The binder covers a face of β-strands, and the loops bordering it, on an orphan protein from Alteromonadales. Hydrophobic and small polar side chains line the strands, while the loops carry several charges. All structures and binding outcomes here come from computation, not measurement.

Target sequence: MKHANAYQPFFLSSLQRVHTLTLNDLKWTAFEAHDFLGDGEDWALVIENMLLEKNPEILKKIKFGKERDMFCISSEDKDALHEIAEMVAEFYEDRALLEEQIEKYAKY

The starting design is a helical minibinder of 93 residues: SLTIDEQIEVNQRWLDAAIAFLKTIARGHGLEEYVEYLLEQIQGPKVNMDDLTDKVEELATEGEPSDDAARILILQYSIVVAHGNIKALRRMQ

Predicted structure:
């Protein structure tokens, strides 16, 4: 329907001018291997640091949700969300690549 | 680890909280009909998230602020997921 597959692994929803990416399968065992719980805050830590390094202007356009059982990102800029989804898609299904991102970016 | 009953309880608390919060937000925006539709749809055999979003889009007032829009979408997803988890857990019993 609305090209939701372009935002995999996230589910994309839109209401008026607001768009939301939601991720329910948080791959917590990969995070657990690096002493993290793998909740929504841990995902936000990884993505925030990745964006700070690779594309910090996107970080100014988004808001992270406060949920712990899901990872949620919202923005009025749908293209910014698409770029984030493309970045995550490159590692999300590859356990070794995912753990590499966690090791590199899950830092305070 | 949690037993099946404990997992049902956790999801039930999550579901109840999400519904209560959504009802509060929806009342402020005149979206009570959307909440009724959502709660009816989750009782069915299959929930289509796009249909739920289309319903709130149909009923929402044009041009309203974005912050409540994001909360509505997140709560819609939470309700569908928590309710689905409970159904799945009960089948395991």

Each mutant is built on the baseline, the best design so far, and compared with it.

The first mutant combines W14V, E40D and E64L. Binder W14 in helix 1 rests on target D69, E40 in helix 2 has no lasting contact, and loop residue E64 grazes target Q16. Predicted affinity is greatly diminished versus the baseline. The model cannot place the binder reliably, so no contacts explain the loss, and the set is dropped.

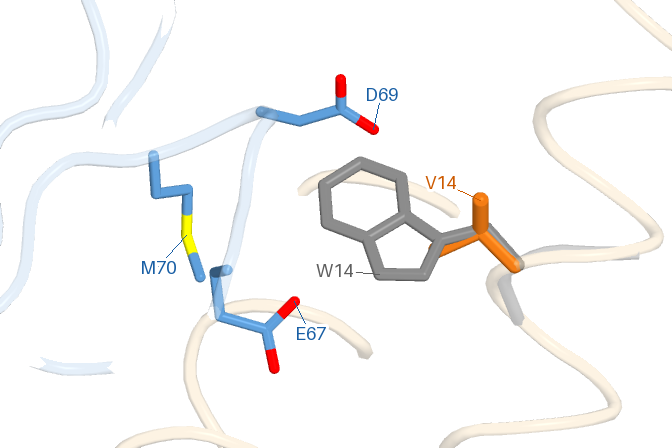
W14V overlaid on the earlier pose near target E67, D69 and M70, with the old side chain gray, the new one orange and target residues blue. The close-ups each come from a single predicted structure, whose polar contacts are dashed; some don't hold up in repeat predictions, and the text doesn't count them.

D50E alters a helix 3 residue touching target M1, and L73I a helix 4 residue lying against target S13, S14, L15 and T20. With both applied, binding is expected to be reduced. The binding mode becomes uncertain. Isoleucine branches closer to the backbone and may fit the strands less well, though its effect is not separated from that of D50E.

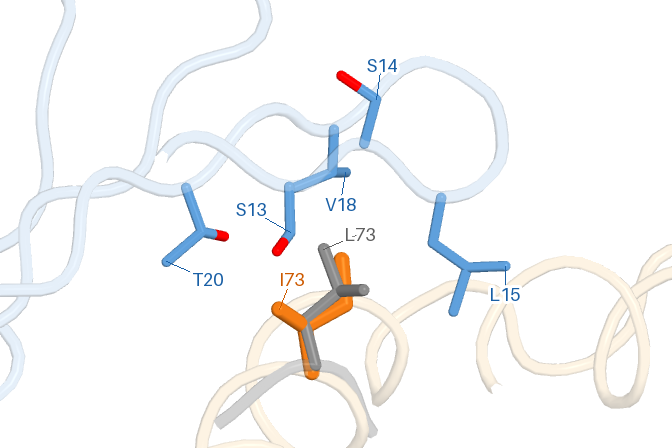
L73I beside target S13, S14, L15 and T20.

E57W, A69F and L73Q change three binder neighbors of target L15. E57 also hydrogen-bonds to the target's Q16 backbone, and A69 touches target V18. Modelled binding goes down sharply, and no dependable pose emerges. Two large rings may crowd this patch while glutamine removes hydrophobic surface.

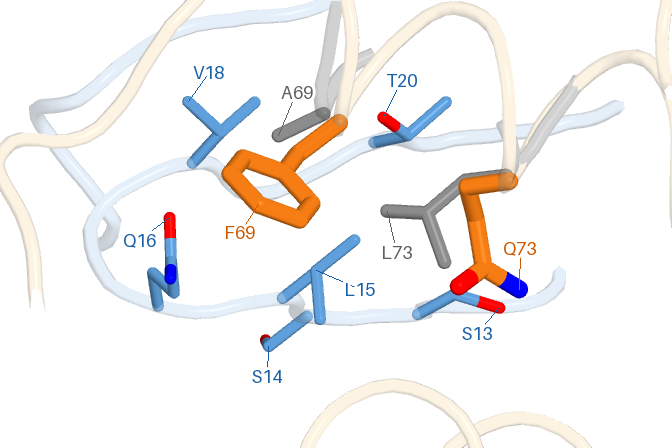
L73Q and A69F overlaid on the earlier pose near target S13, L15, V18 and T20.

S78R replaces a helix 4 serine that just brushes target M70. Relative to the baseline, predicted binding persists essentially unchanged. The arginine lies against M70 and forms a salt bridge with target D69, but the cost of desolvating and ordering a long side chain may cancel the benefit. Serine stays.

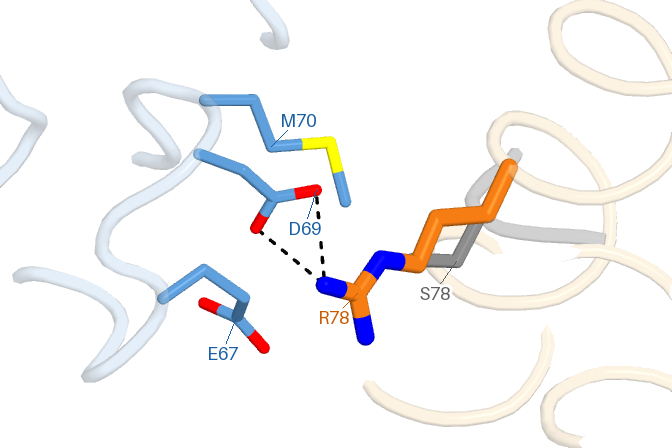
S78R beside target E67, D69 and M70.

E64L is next tried alone, at the binder loop position that grazes target Q16. The prediction flags it as much tighter than the baseline. Leucine contacts target L15 and Q16, and its backbone hydrogen-bonds to Q16. A nonpolar side chain probably settles here more easily than a carboxylate that must shed water. E64L is carried forward; evidently the accompanying mutations masked its benefit in the first mutant.

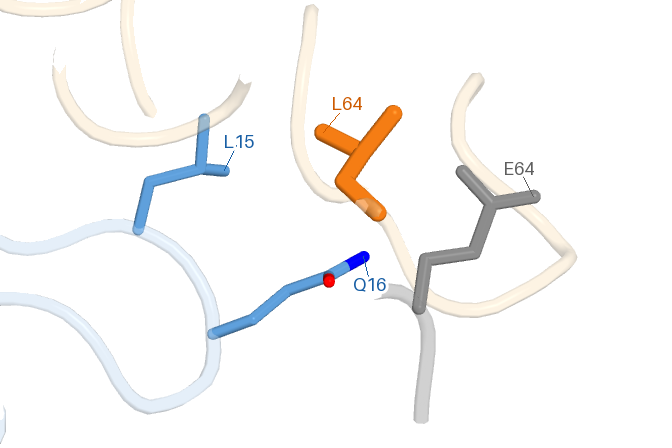
E64L beside target L15 and Q16.

M49I, G63I and S66N come together. Binder M49 sits on target F11, loop residue G63 skims target Q16, and S66 in helix 4 hydrogen-bonds to target E76. Computed affinity improves over the baseline, and all three are kept. I49 still meets F11, I63 reaches target R17, and N66 adds packing to the E76 bond. Binder W14 and S78 gain hydrogen bonds to target E67, while L64 leaves target L15. Broader contact around the binder loop may account for the gain.

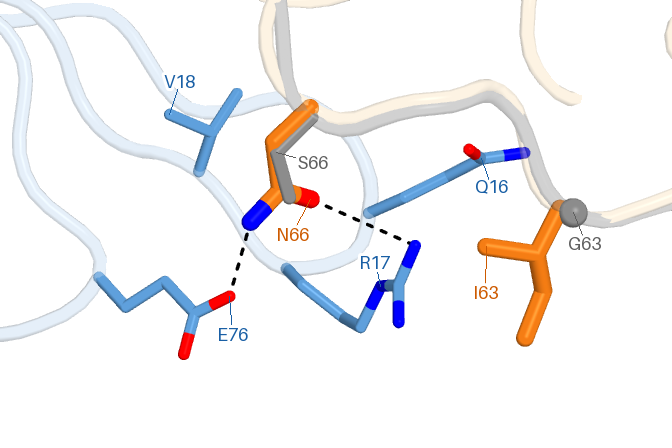
S66N and G63I near target Q16, R17 and E76.

R13W, E62T and S78K alter, respectively, a helix 1 residue free of the target, a loop residue with a backbone hydrogen bond to target Q16, and the serine bonded to target E67. With these applied, binding is expected to be maintained. W13 finds no partner and T62 keeps the backbone bond. K78 pairs with target D69 and touches M70, but binder positions 14 and 78 lose their bonds to E67, perhaps an even trade. None is kept.

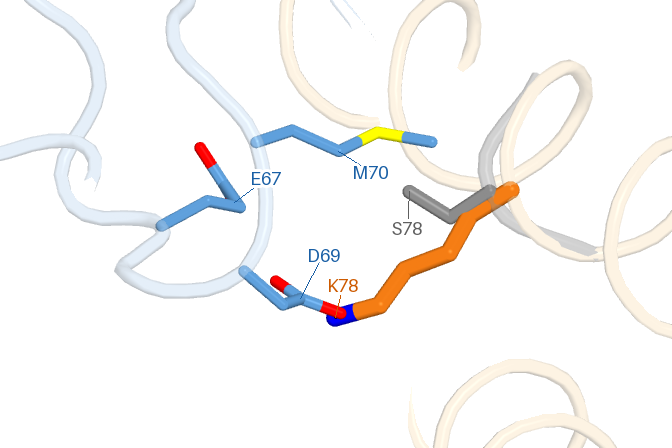
S78K beside target E67, D69 and M70.

W14I and F21E both lie in helix 1, where W14 hydrogen-bonds to target E67 and covers R68, D69 and M70, and F21 has no stable partner. Predicted binding goes up, and both join the baseline. I14 touches only D69, and binder S78 lets go of E67, but E21 forms a salt bridge with target K66. Binder R71 also comes against K66 despite their like charges. The new acid may stabilize that cluster, although neither mutation is tested alone.

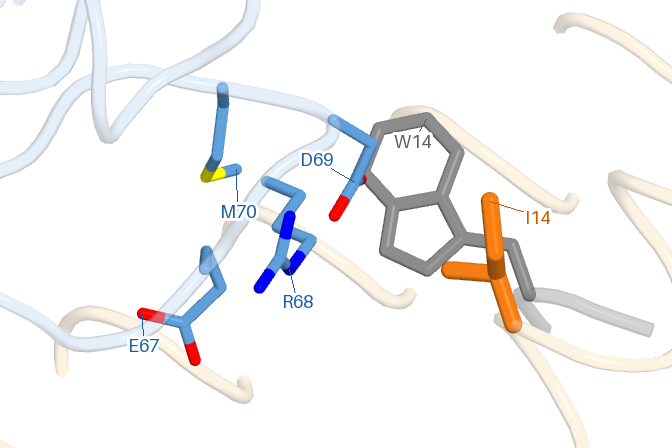
W14I beside target E67, R68, D69 and M70.

I74R changes a helix 4 residue seated on target E67 and C72. Relative to the baseline, computed binding deteriorates severely. Arginine keeps both contacts, reaches target G65 and forms a salt bridge with E67, while binder E21 and R71 lose target K66. Burying a charge over C72 and disturbing the K66 pairing probably cost more than the new bridge returns.

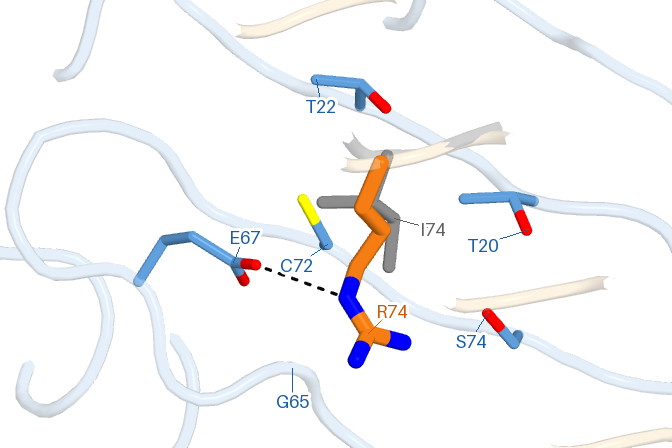
I74R near target G65, E67 and C72.

A60Q changes a binder loop residue in faint contact with target Q16, and L73Y the leucine over target S13, S14, L15 and T20. The pair is flagged as probably far looser in the model. No trustworthy pose results, but tyrosine may be too long and rigid for the leucine's place.

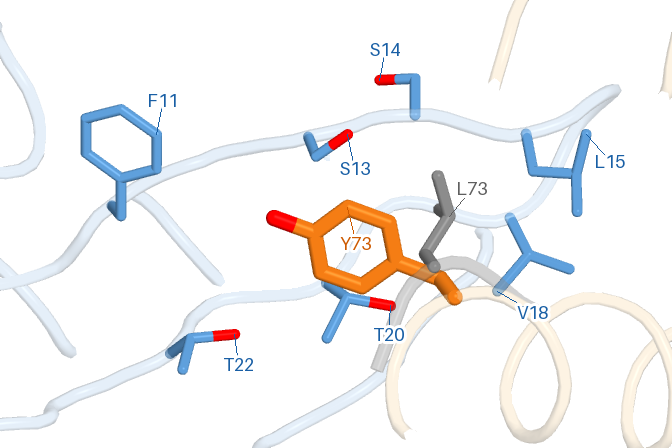
L73Y near target S13, S14, L15 and T20.

N66E replaces the asparagine that, in the current baseline, hydrogen-bonds to target R17 and E76. Predicted affinity is retained. Glutamate touches target V18 and sits close to the like-charged E76, without the former hydrogen bonds. Solvent exposure may soften the repulsion. Asparagine stays.

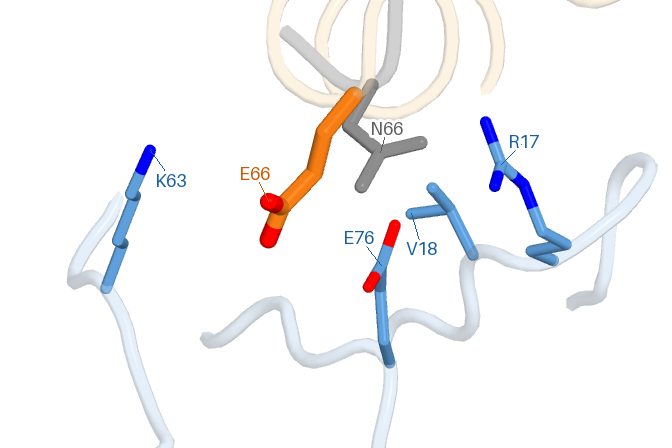
N66E near target R17, V18 and E76.

A69M and V81I enlarge two helix 4 residues that touch target L15 and N24, respectively. With both applied, modelled binding is reduced. Methionine spreads across target L15 through V18, but binder I63 and L64 lose their packing against R17 and Q16, and I81 scarcely reaches N24. The extra bulk at 69 may push the binder loop aside.

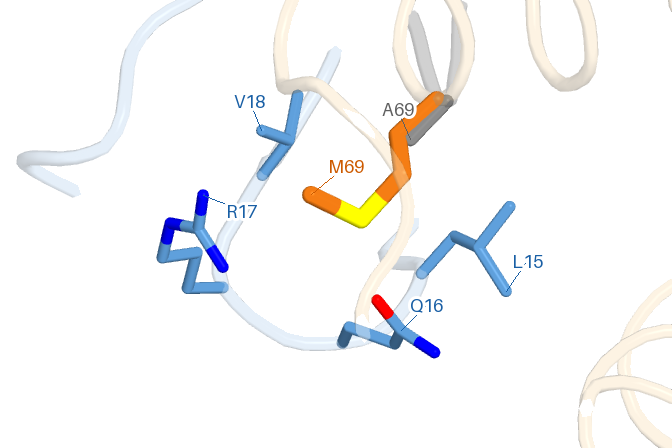
A69M beside target L15, Q16, R17 and V18.

D67V, L73Q and Y77H all fall in helix 4. D67 forms a salt bridge with target K63, L73 covers the strands around target L15, and Y77 spans target F11, T22, N24 and M70. Predicted binding goes down steeply. Q73 hydrogen-bonds to target S13 and the S14 backbone, and H77 to S13 and T22, but the bridges to target K63 and K66 disappear. The new polar bonds seem a poor exchange for hydrophobic cover and charge pairing.

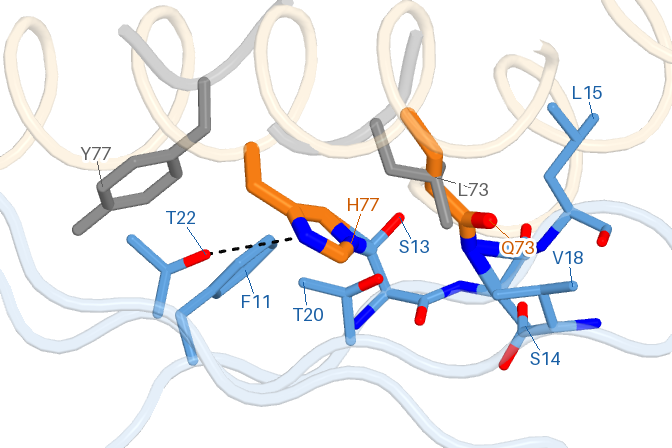
L73Q and Y77H near target F11, S13, S14, L15 and T22.

L73W replaces the same leucine, and V81Q the valine against target N24. Relative to the baseline, computed binding deteriorates greatly. Tryptophan keeps target S13 and L15 but trades S14 and T20 for F11, which binder I49 no longer touches. Q81 only skims N24, and binder E62 loses its backbone bond to target Q16. The large ring plausibly shifts how the binder sits.

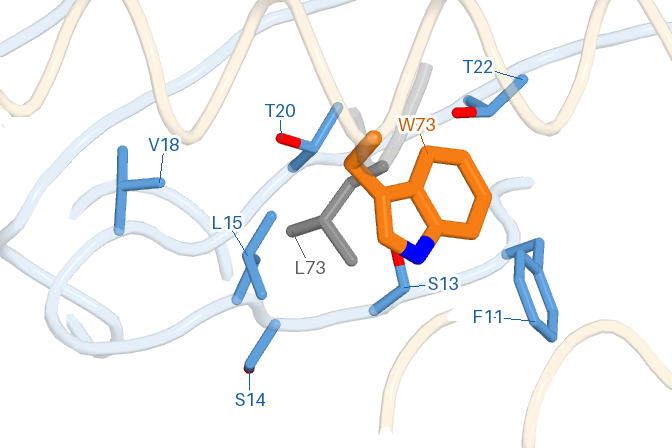
L73W near target F11, S13, L15 and T20.

D50A removes a helix 3 charge that now has no lasting contact, and A69E replaces the alanine against target L15. The prediction flags this mutant as much looser than the baseline. Its placement is unresolved, but a carboxylate pressed against a hydrophobic side chain is the likelier cause.

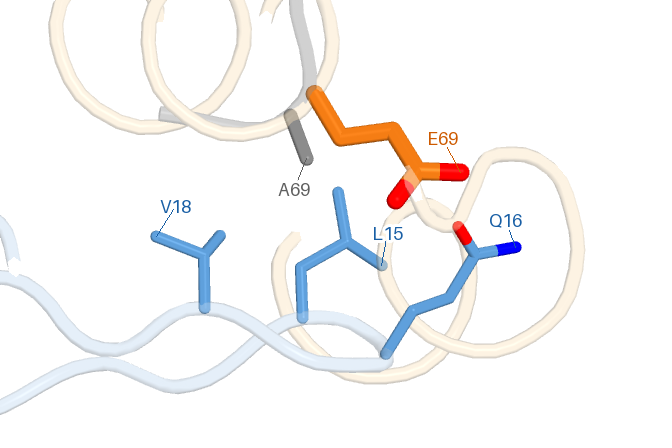
A69E overlaid on the earlier pose near target L15, Q16 and V18.

L64I changes the loop leucine that leans on target Q16 and makes backbone hydrogen bonds to Q16 and R17. Modelled affinity is retained. Isoleucine preserves both Q16 interactions, though binder positions 63 and 64 lose R17. Hydrophobic character appears to matter more here than branching. Leucine stays.

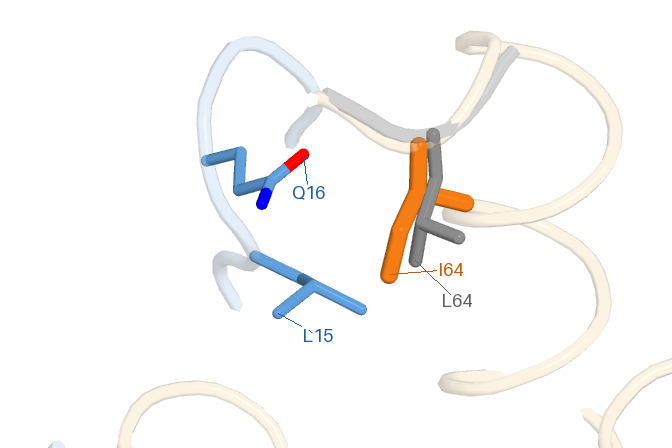
L64I beside target L15 and Q16.

N66S restores the starting serine in place of the asparagine bonded to target R17 and E76. With it applied, binding is expected to be maintained. Serine bonds only to E76, binder I63 leaves R17, and binder A69 gains target V18. The baseline stands, but asparagine probably contributed little to the earlier triple mutant's gain.

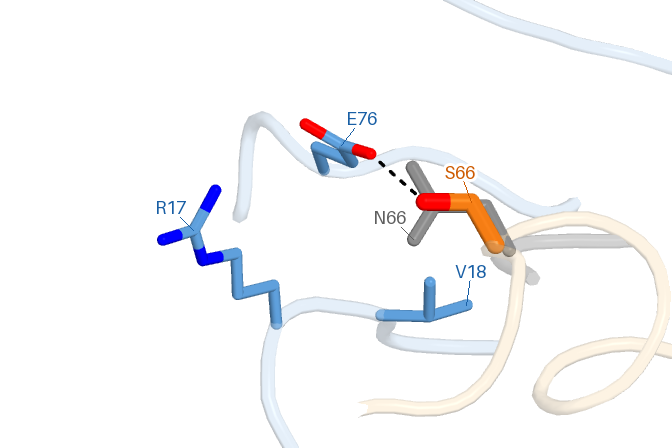
N66S near target R17, V18 and E76.

Q43A, I49M and N66S change a helix 2 residue clear of the target, the isoleucine on target F11, and the asparagine bonded to target R17 and E76. Predicted binding stays put, as does the baseline. A43 remains free, M49 meets F11, and S66 bonds to E76. Since positions 49 and 66 revert at no clear cost, G63I is the likeliest source of the earlier gain, though it is never tested alone.

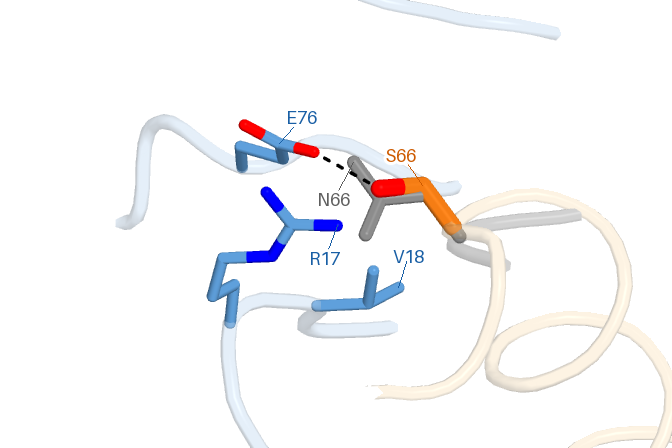
N66S in the triple mutant, near target R17, V18 and E76.

The best design overall carries W14I, F21E, M49I, G63I, E64L and S66N. It is predicted to bind far better than the start, with a confidently modelled interface.

Final sequence: SLTIDEQIEVNQRILDAAIAELKTIARGHGLEEYVEYLLEQIQGPKVNIDDLTDKVEELATEILPNDDAARILILQYSIVVAHGNIKALRRMQ

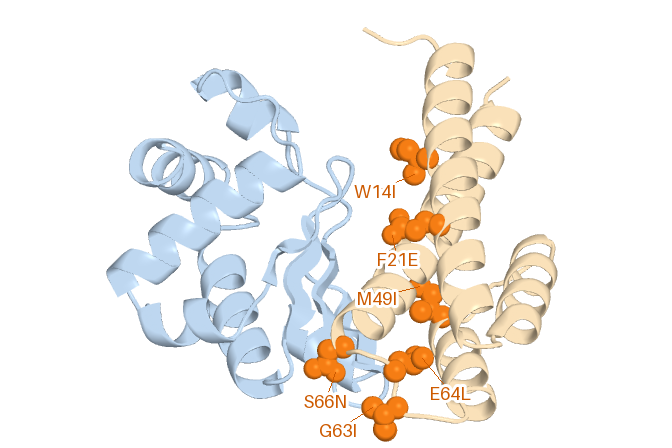
The final complex, with the target pale blue, the binder pale orange and side chains that differ from the start as orange spheres.

The predictions favor a binder whose helix 4 lays closely fitting, largely hydrophobic side chains across the strands: a small A69 on target L15, L73 over S13 to L15 and T20, I74 on C72, and an aromatic Y77 spanning F11, T22, N24 and M70. In the preceding binder loop, leucine or isoleucine at 64 against target Q16 has the clearest support, and isoleucine at 63 probably helps. At the edge, the favored design pairs binder acids E21 and D67 with target K66 and K63. Binder position 49 accepts methionine or isoleucine, 66 accepts several polar residues, and a positive charge at 78 brings no clear gain.

The predictions disfavor arginine at 74, bulk or charge at 69, and every tested replacement of L73, although the evidence at 69 and 73 comes only from combined mutations. Extra hydrogen bonds or salt bridges are not expected to make up for a disturbed hydrophobic center.